A minibinder against the C-terminal domain of ribosomal protein L7/L12

A phenylalanine on a target loop distinguishes this site, with nonpolar side chains of the starting binder gathered around its ring. The target is the ribosomal protein L7/L12 C-terminal domain from Oscillospiraceae.

Target sequence: MICENCGAEMRFKQVGHSISWICDNCGEAVASTCFEPYETDLTVYHILLSSPFKANTNMLKLVSEIAGCNYIEAKKMIEKAPAEIFSGKAIDIMEIKEKLETANIDFKIEPEFPY

Starting binder, 72 residues: GSLAERIVDAQAEEMRRHGLALPPELRSEIARELRDILREEPVRSLIVRVPLVPDADPDDPDAYDLIRFRLQ

Backbone model:
Amino acid sequence: MICENCGAEMRFKQVGHSISWICDNCGEAVASTCFEPYETDLTVYHILLSSPFKANTNMLKLVSEIAGCNYIEAKKMIEKAPAEIFSGKAIDIMEIKEKLETANIDFKIEPEFPY
Amino acid sequence: GSLAERIVDAQAEEMRRHGLALPPELRSEIARELRDILREEPVRSLIVRVPLVPDADPDDPDAYDLIRFRLQ
Repeated sequence: MICENCGAEMRFKQVGHSISWICDNCGEAVASTCFEPYETDLTVYHILLSSPFKANTNMLKLVSEIAGCNYIEAKKMIEKAPAEIFSGKAIDIMEIKEKLETANIDFKIEPEFPY
Repeated sequence: GSLAERIVDAQAEEMRRHGLALPPELRSEIARELRDILREEPVRSLIVRVPLVPDADPDDPDAYDLIRFRLQ
């Protein structure tokens, strides 16, 4: 990228989501934030347990954490599946989706989750 | 707040005008990243590019709106 103020070539720098181009000649900089599409998606998605399953302690803990309930309530949700355990934005769903997949818990996301 | 936080808040507001959301979960991280850049680099003037669409190409300048900050 060429500095519009002085015509020098700008130096690229990236820190996490932040990318920048810096002119060492005149001190002008251009910054941008890079997002994945799921990070800016405002759609409210719902995570549902697909069907009842036999839960070990780790599965109960995970469902309890996701749904924000105690182990007794988590067990009831599992037994009554299909049951909604969470709703939120795509960025929130991505973290939970990974945890459920790692734990081999069957789930669905509504509306269709394109990520 | 700090200069970095004000810049991020201005970015978030402009994103909102374009129908986009700066995720609140990432606000503190982005502010920290920007603060680190501004501390480590001799920046006197900063142009912040704000995407007009969710998948704006970094190499397409027409996909961005601009906010200017003077850092004296």

That residue is target Phe35. Elsewhere, the binder's first strand pairs with target Gly27 to Ala31, and its second helix lies against target Val15 to Ser18. All structures and outcomes here are computed, and none is measured. Each round mutates the reference, the best design so far.

1. Computed for p.Pro24Tyr with p.Glu25Met: essentially unaltered binding. Neither new side chain on the second helix holds a target contact. Losing binder Glu25 removes a salt bridge to target Lys89 but also a like charge beside target Asp92, effects that may cancel. The starting design remains the reference.

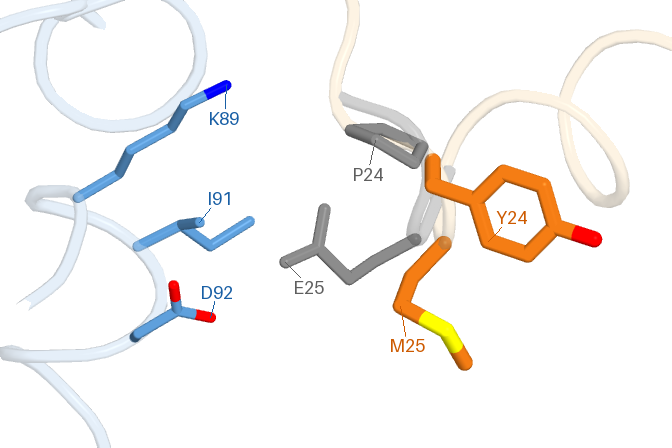
Mutations p.Glu25Met and p.Pro24Tyr, with old side chains gray, new ones orange, and target Lys89, Ile91 and Asp92 blue. Throughout, dashed lines are the polar contacts of just the one model drawn; the text follows the consensus of the predictions, so the two can differ.

2. The p.Gln11Glu, p.Ala21Pro, p.Arg49Leu variant is predicted to bind about as well. Binder Glu11 keeps the first helix's hydrogen bond to target Thr33, and Pro21 still meets target Leu42. Binder Leu49 gives up target Trp21 but preserves the strand's backbone bond to Ala31, so much of the interface persists. Nothing is carried forward.

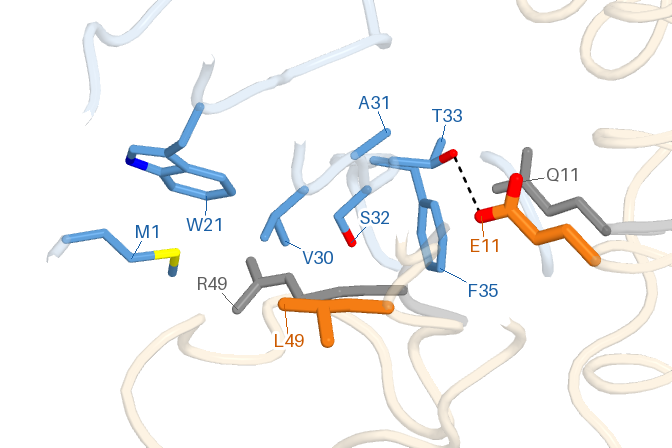
Mutations p.Arg49Leu and p.Gln11Glu near target Trp21 and Val30 to Thr33.

3. The predicted effect of p.Glu33Leu, p.Val43Ile and p.Ile47Thr on binding is neutral. Binder Leu33 cannot make glutamate's hydrogen bonds to target His17 and Ser18, but binder Glu29 now bonds to the His17 backbone, perhaps compensating. Binder Ile43 still touches target Ala29, and Thr47 keeps the strand pairing while losing target Val30. The reference stands.

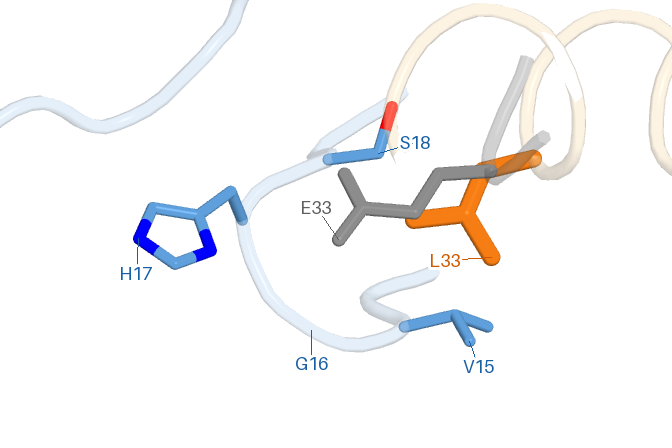
Mutation p.Glu33Leu beside target Val15 to Ser18.

4. Computed for p.Pro24Arg with p.Pro58Tyr: much the same binding. Binder Arg24 finds no lasting partner. Tyr58 brings a previously unengaged binder loop position against target Ile19 and Cys34, a gain possibly offset as binder Pro23 leaves target Phe35 and Glu39. Neither mutation is kept.

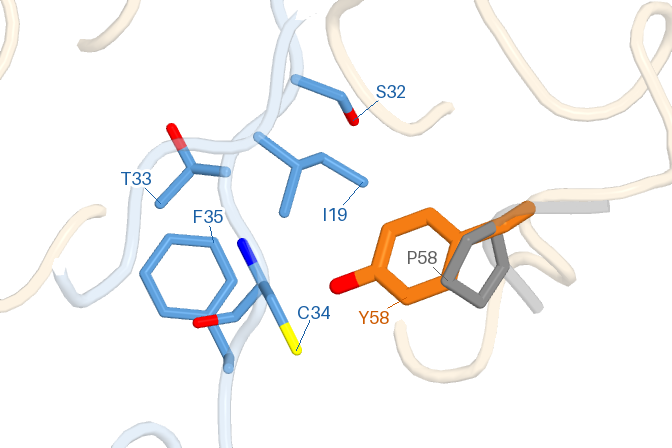
Mutation p.Pro58Tyr with target Ile19 and Ser32 to Phe35.

5. The p.Glu33Ser, p.Pro42Gly variant is predicted to bind better. Binder Ser33 gives up glutamate's hydrogen bonds and only grazes target Ser18, while Gly42, like the proline, hardly reaches target Gly27. Binder Leu20 and the Ala21 backbone engage target Thr40, and binder Glu29 bonds to target His17. Those contacts also appear in round 3 without benefit, so they do not fully explain the gain. This variant becomes the reference.

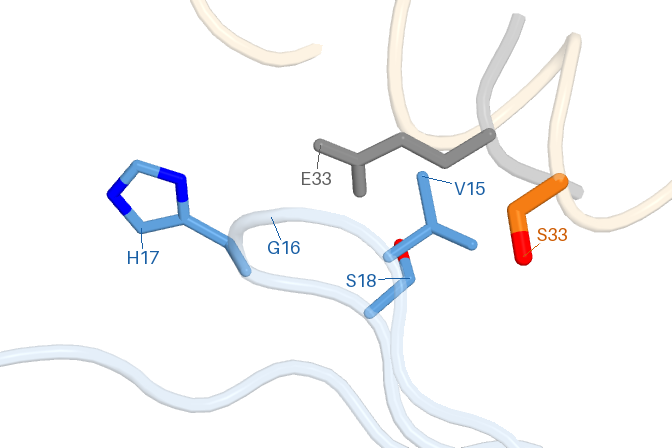
Mutation p.Glu33Ser beside target Val15 to Ser18.

6. The predicted effect of p.Ala21Trp, p.Glu25Gln and p.Glu29Tyr on binding is favorable. Binder Trp21 keeps alanine's contacts and extends its broad side chain to target Lys89 and Ile91. Binder Gln25 replaces a like charge near target Asp92 with a hydrogen bond, and also touches Ile91. Binder Tyr29 bonds to the target backbone at Val15 and Ser18 as well as His17. Any of these may contribute, and all three enter the reference.

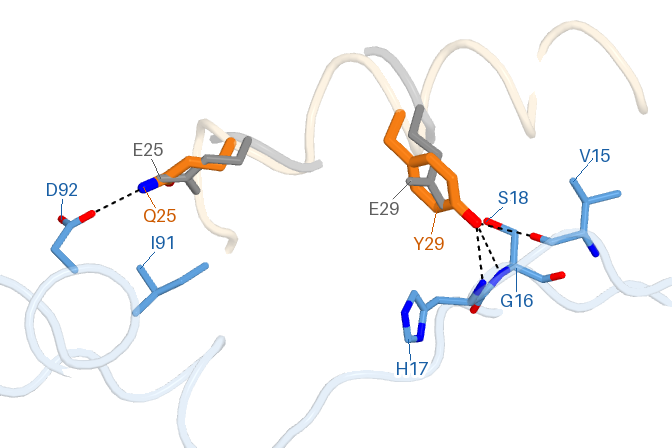
Mutations p.Glu29Tyr and p.Glu25Gln with target Val15 to Ser18, Ile91 and Asp92.

7. Computed for p.Leu26Tyr, p.Asp55Ser and p.Arg68Ser: weaker binding. Binder Tyr26 trades target Phe35 for a hydrogen bond to Glu39, and binder Ile30 also leaves the ring. Binder Ser55 settles against target Pro37, but Ser68 forfeits the second strand's salt bridge to target Glu28. Poorer nonpolar packing or the lost charge pair could be responsible. The reference stays.

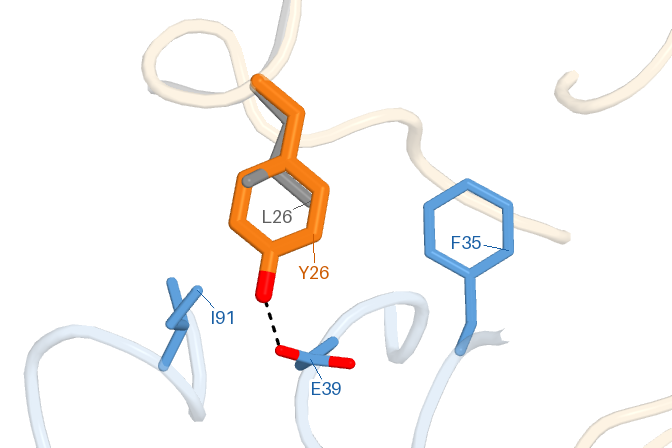
Mutation p.Leu26Tyr among target Phe35, Glu39 and Ile91.

8. The p.Ile37Leu, p.Arg49Leu variant is predicted to bind worse. Binder Leu37 retains target Ser20 and adds Ile22, whereas binder Leu49 loses arginine's contact with target Trp21 and its hydrogen bond to Ser32. That loss is a plausible cause, but round 2 tolerates Leu49, so the surrounding sequence or Leu37 may matter. Both mutations are dropped.

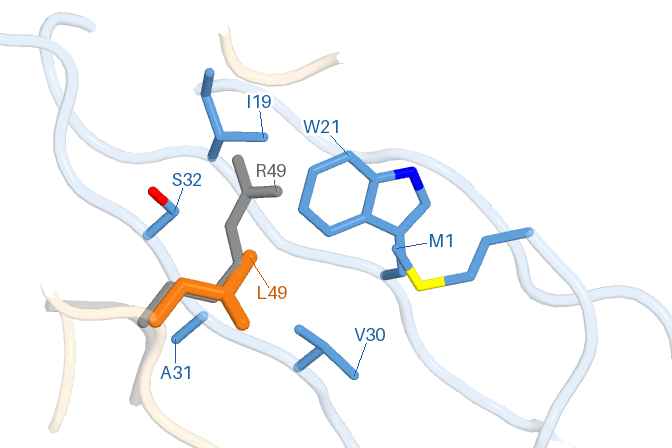
Mutation p.Arg49Leu opposite target Trp21 and Val30 to Ser32.

9. The predicted effect of p.Pro23Arg and p.Pro54Met on binding is strongly detrimental. Binder Met54 keeps target Pro37 and adds Asp41. Binder Arg23 loses target Glu39, and its neighbors Trp21 and Gln25 both lose target Ile91. Proline's rigid ring may shape the loop entering the second helix, though the mutations are not tested separately. The reference is unchanged.

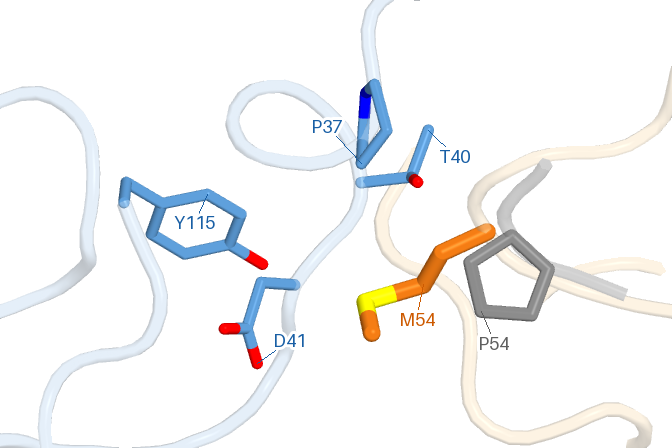
Mutation p.Pro54Met near target Pro37, Thr40 and Asp41.

10. Computed for p.Leu26Ile, p.Tyr29Glu and p.Pro58Ala: roughly unaltered binding. Binder Ile26 stays on target Phe35 and adds His17 and Glu39. Binder Glu29 narrows tyrosine's hydrogen bonding to target His17, and Ala58 loses target Cys34. An aliphatic group on the ring and a polar one at His17 may suffice. None is adopted.

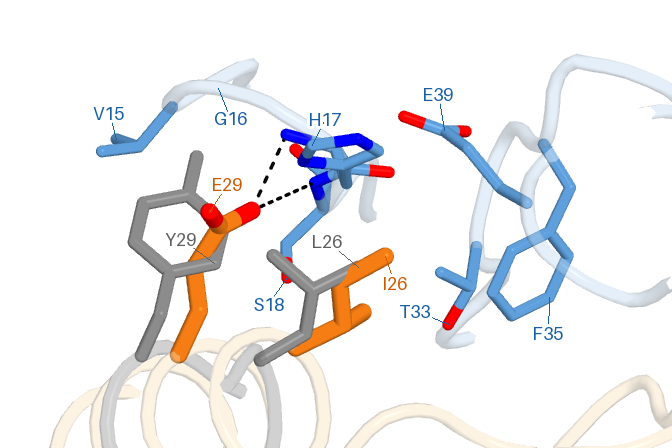
Mutations p.Tyr29Glu and p.Leu26Ile with target Val15 to Ser18, Phe35 and Glu39.

11. The p.Gln11Glu, p.Trp21Ala, p.Leu26Ile variant is predicted to bind worse. Binder Ala21 retains the backbone bond to target Thr40 but no longer reaches Ile91. Binder position 11 remains peripheral, and Ile26 still meets target Phe35. Since Glu11 and Ile26 each occur in neutral rounds, the missing indole is the likeliest cause. The reference holds.

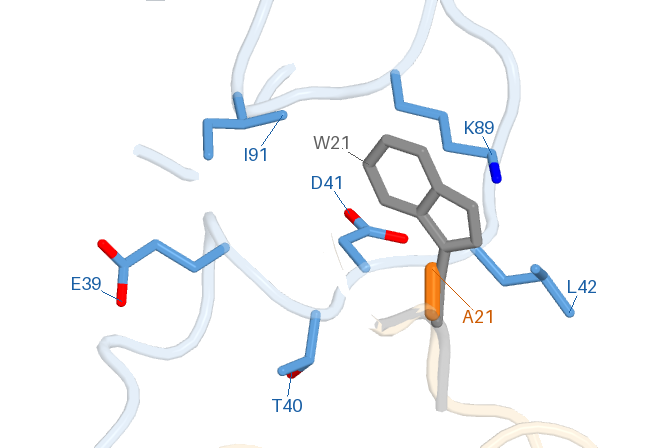
Mutation p.Trp21Ala facing target Thr40, Leu42, Lys89 and Ile91.

12. The modelled effect of p.Tyr29Asn, p.Ser45Gln and p.Ile47Phe on binding is neutral. The shorter binder Asn29 loses tyrosine's hydrogen bonds. On the binder strand, Gln45 adds a hydrogen bond to target Glu28 and Phe47 loses target Val30, while both maintain the backbone pairing. Tyrosine's bonds thus seem dispensable or compensated. The mutations are not retained.

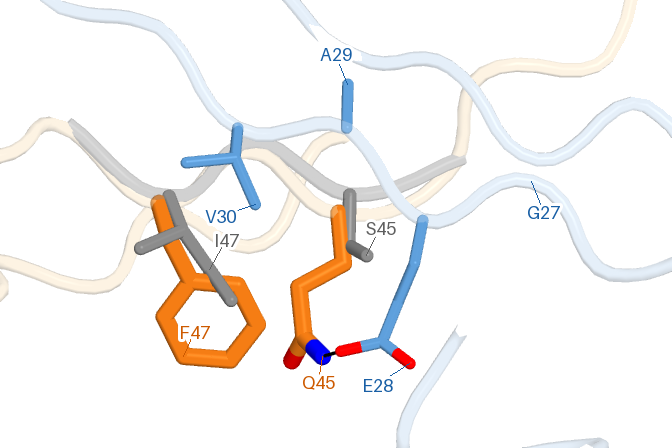
Mutations p.Ile47Phe and p.Ser45Gln along target Gly27 to Val30.

13. Computed for p.Pro23Leu, p.Glu40Asp and p.Pro54Thr: much weaker binding. Binder Leu23 loses target Ile91 and only brushes Glu39, while binder Trp21 releases target Thr40 and Ile91. The shorter binder Asp40 loses salt bridges to target Arg11 and Lys13, although binder Glu41 takes them over. Binder Thr54 leaves target Pro37. As in round 9, both prolines change, so either may matter. The reference stays.

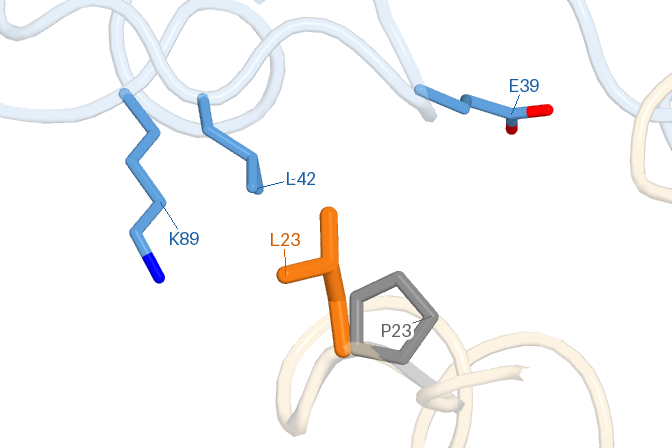
Mutation p.Pro23Leu near target Glu39, Leu42 and Lys89, with the old binder overlaid on the new pose.

14. The p.Trp21Gln, p.Leu22Ile, p.Arg68Lys variant is predicted to bind far worse. Binder Gln21 gains hydrogen bonds to target Glu39 and Lys89 but loses Ile91. Binder Ile22 largely withdraws from target Phe35, and Lys68 fails to keep the salt bridge to target Glu28. The new polar bonds apparently cannot repay these losses, whose individual costs are unknown. All three mutations are discarded.

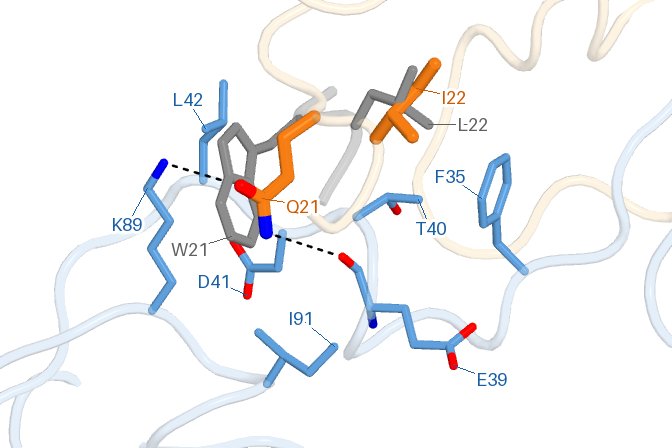
Mutations p.Trp21Gln and p.Leu22Ile with target Phe35, Glu39 to Leu42, Lys89 and Ile91.

15. The predicted effect of p.Tyr29Glu and p.Ser33Gln on binding is neutral. Binder Glu29 loses target Val15 but hydrogen-bonds to His17 and Ser18. Binder Gln33 keeps the bond to target Ser18 and reaches the Ile19 backbone. One polar network seems to substitute for another, and the reference is retained.

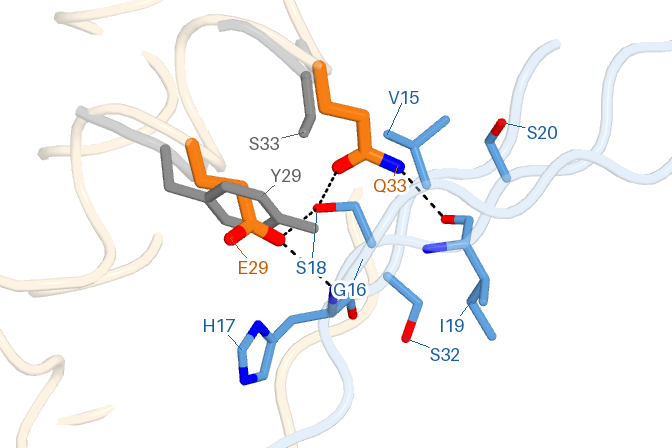
Mutations p.Tyr29Glu and p.Ser33Gln beside target Val15 to Ser20.

16. Computed for p.Pro23Leu, p.Arg44Glu and p.Leu46Glu: much weaker binding. In the reference, these binder positions meet target Glu39 and Ile91, Gly27, and Ala29, respectively. The variant cannot be placed reliably, so its contacts offer no explanation. Losing the proline, or adding negative charges near target Glu28, might be responsible. The variant is set aside.

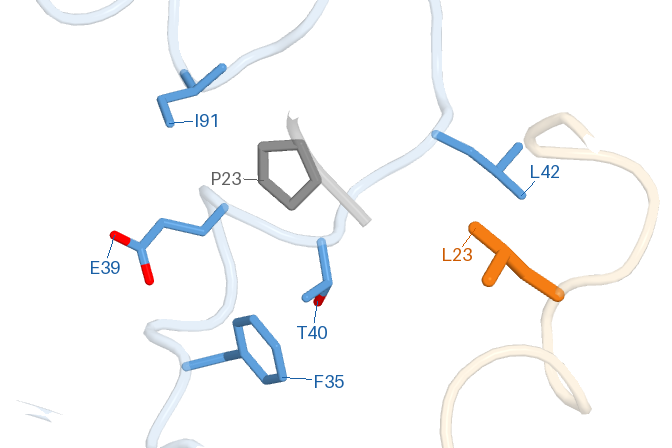
Mutation p.Pro23Leu near target Phe35, Glu39 and Ile91, with the variant overlaid on the earlier design's pose.

The best design is that of round 6, carrying p.Ala21Trp, p.Glu25Gln, p.Glu29Tyr, p.Glu33Ser and p.Pro42Gly. It is predicted to bind far better than the starting design, with a confidently modelled interface.

Final binder: GSLAERIVDAQAEEMRRHGLWLPPQLRSYIARSLRDILREEGVRSLIVRVPLVPDADPDDPDAYDLIRFRLQ

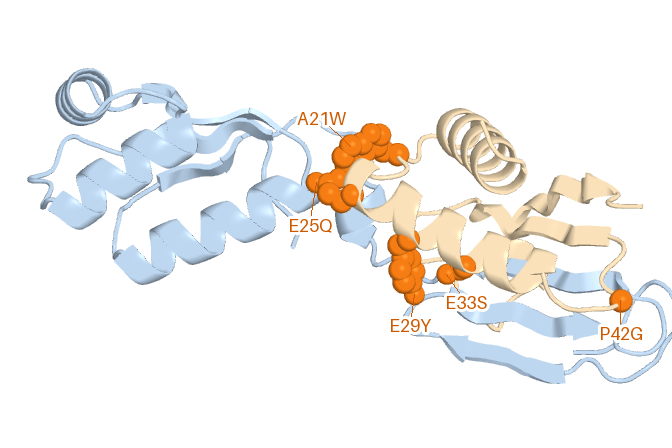
The final complex, with the target pale blue, the binder pale orange and side chains that differ from the start as orange spheres.

The predictions favor nonpolar cover for two target patches. Target Phe35 takes binder Met15, Leu22, Leu26, Ile30 and Pro51, with isoleucine a possible alternative at 26. The patch around target Leu42 and Ile91 appears to suit a large aromatic at binder position 21, proline at 23, and a neutral hydrogen-bond donor at 25, facing target Asp92. Binder positions 29 and 33 accept several polar combinations, and 24 seems permissive.

The favored design also pairs binder residues 44 to 49 with the target backbone, tolerating different side chains at 45 and 47. Long charged side chains complete it: binder Arg49 against target Trp21, binder Arg68 with target Glu28, and binder Glu40 with target Arg11 and Lys13.

The predictions argue most consistently against replacing binder Pro23, since every variant lacking it fares far worse. They also disfavor variants that shrink binder Trp21, put tyrosine at 26, or replace Pro54 or Arg68. Each of these preferences is inferred from mutations made in combination.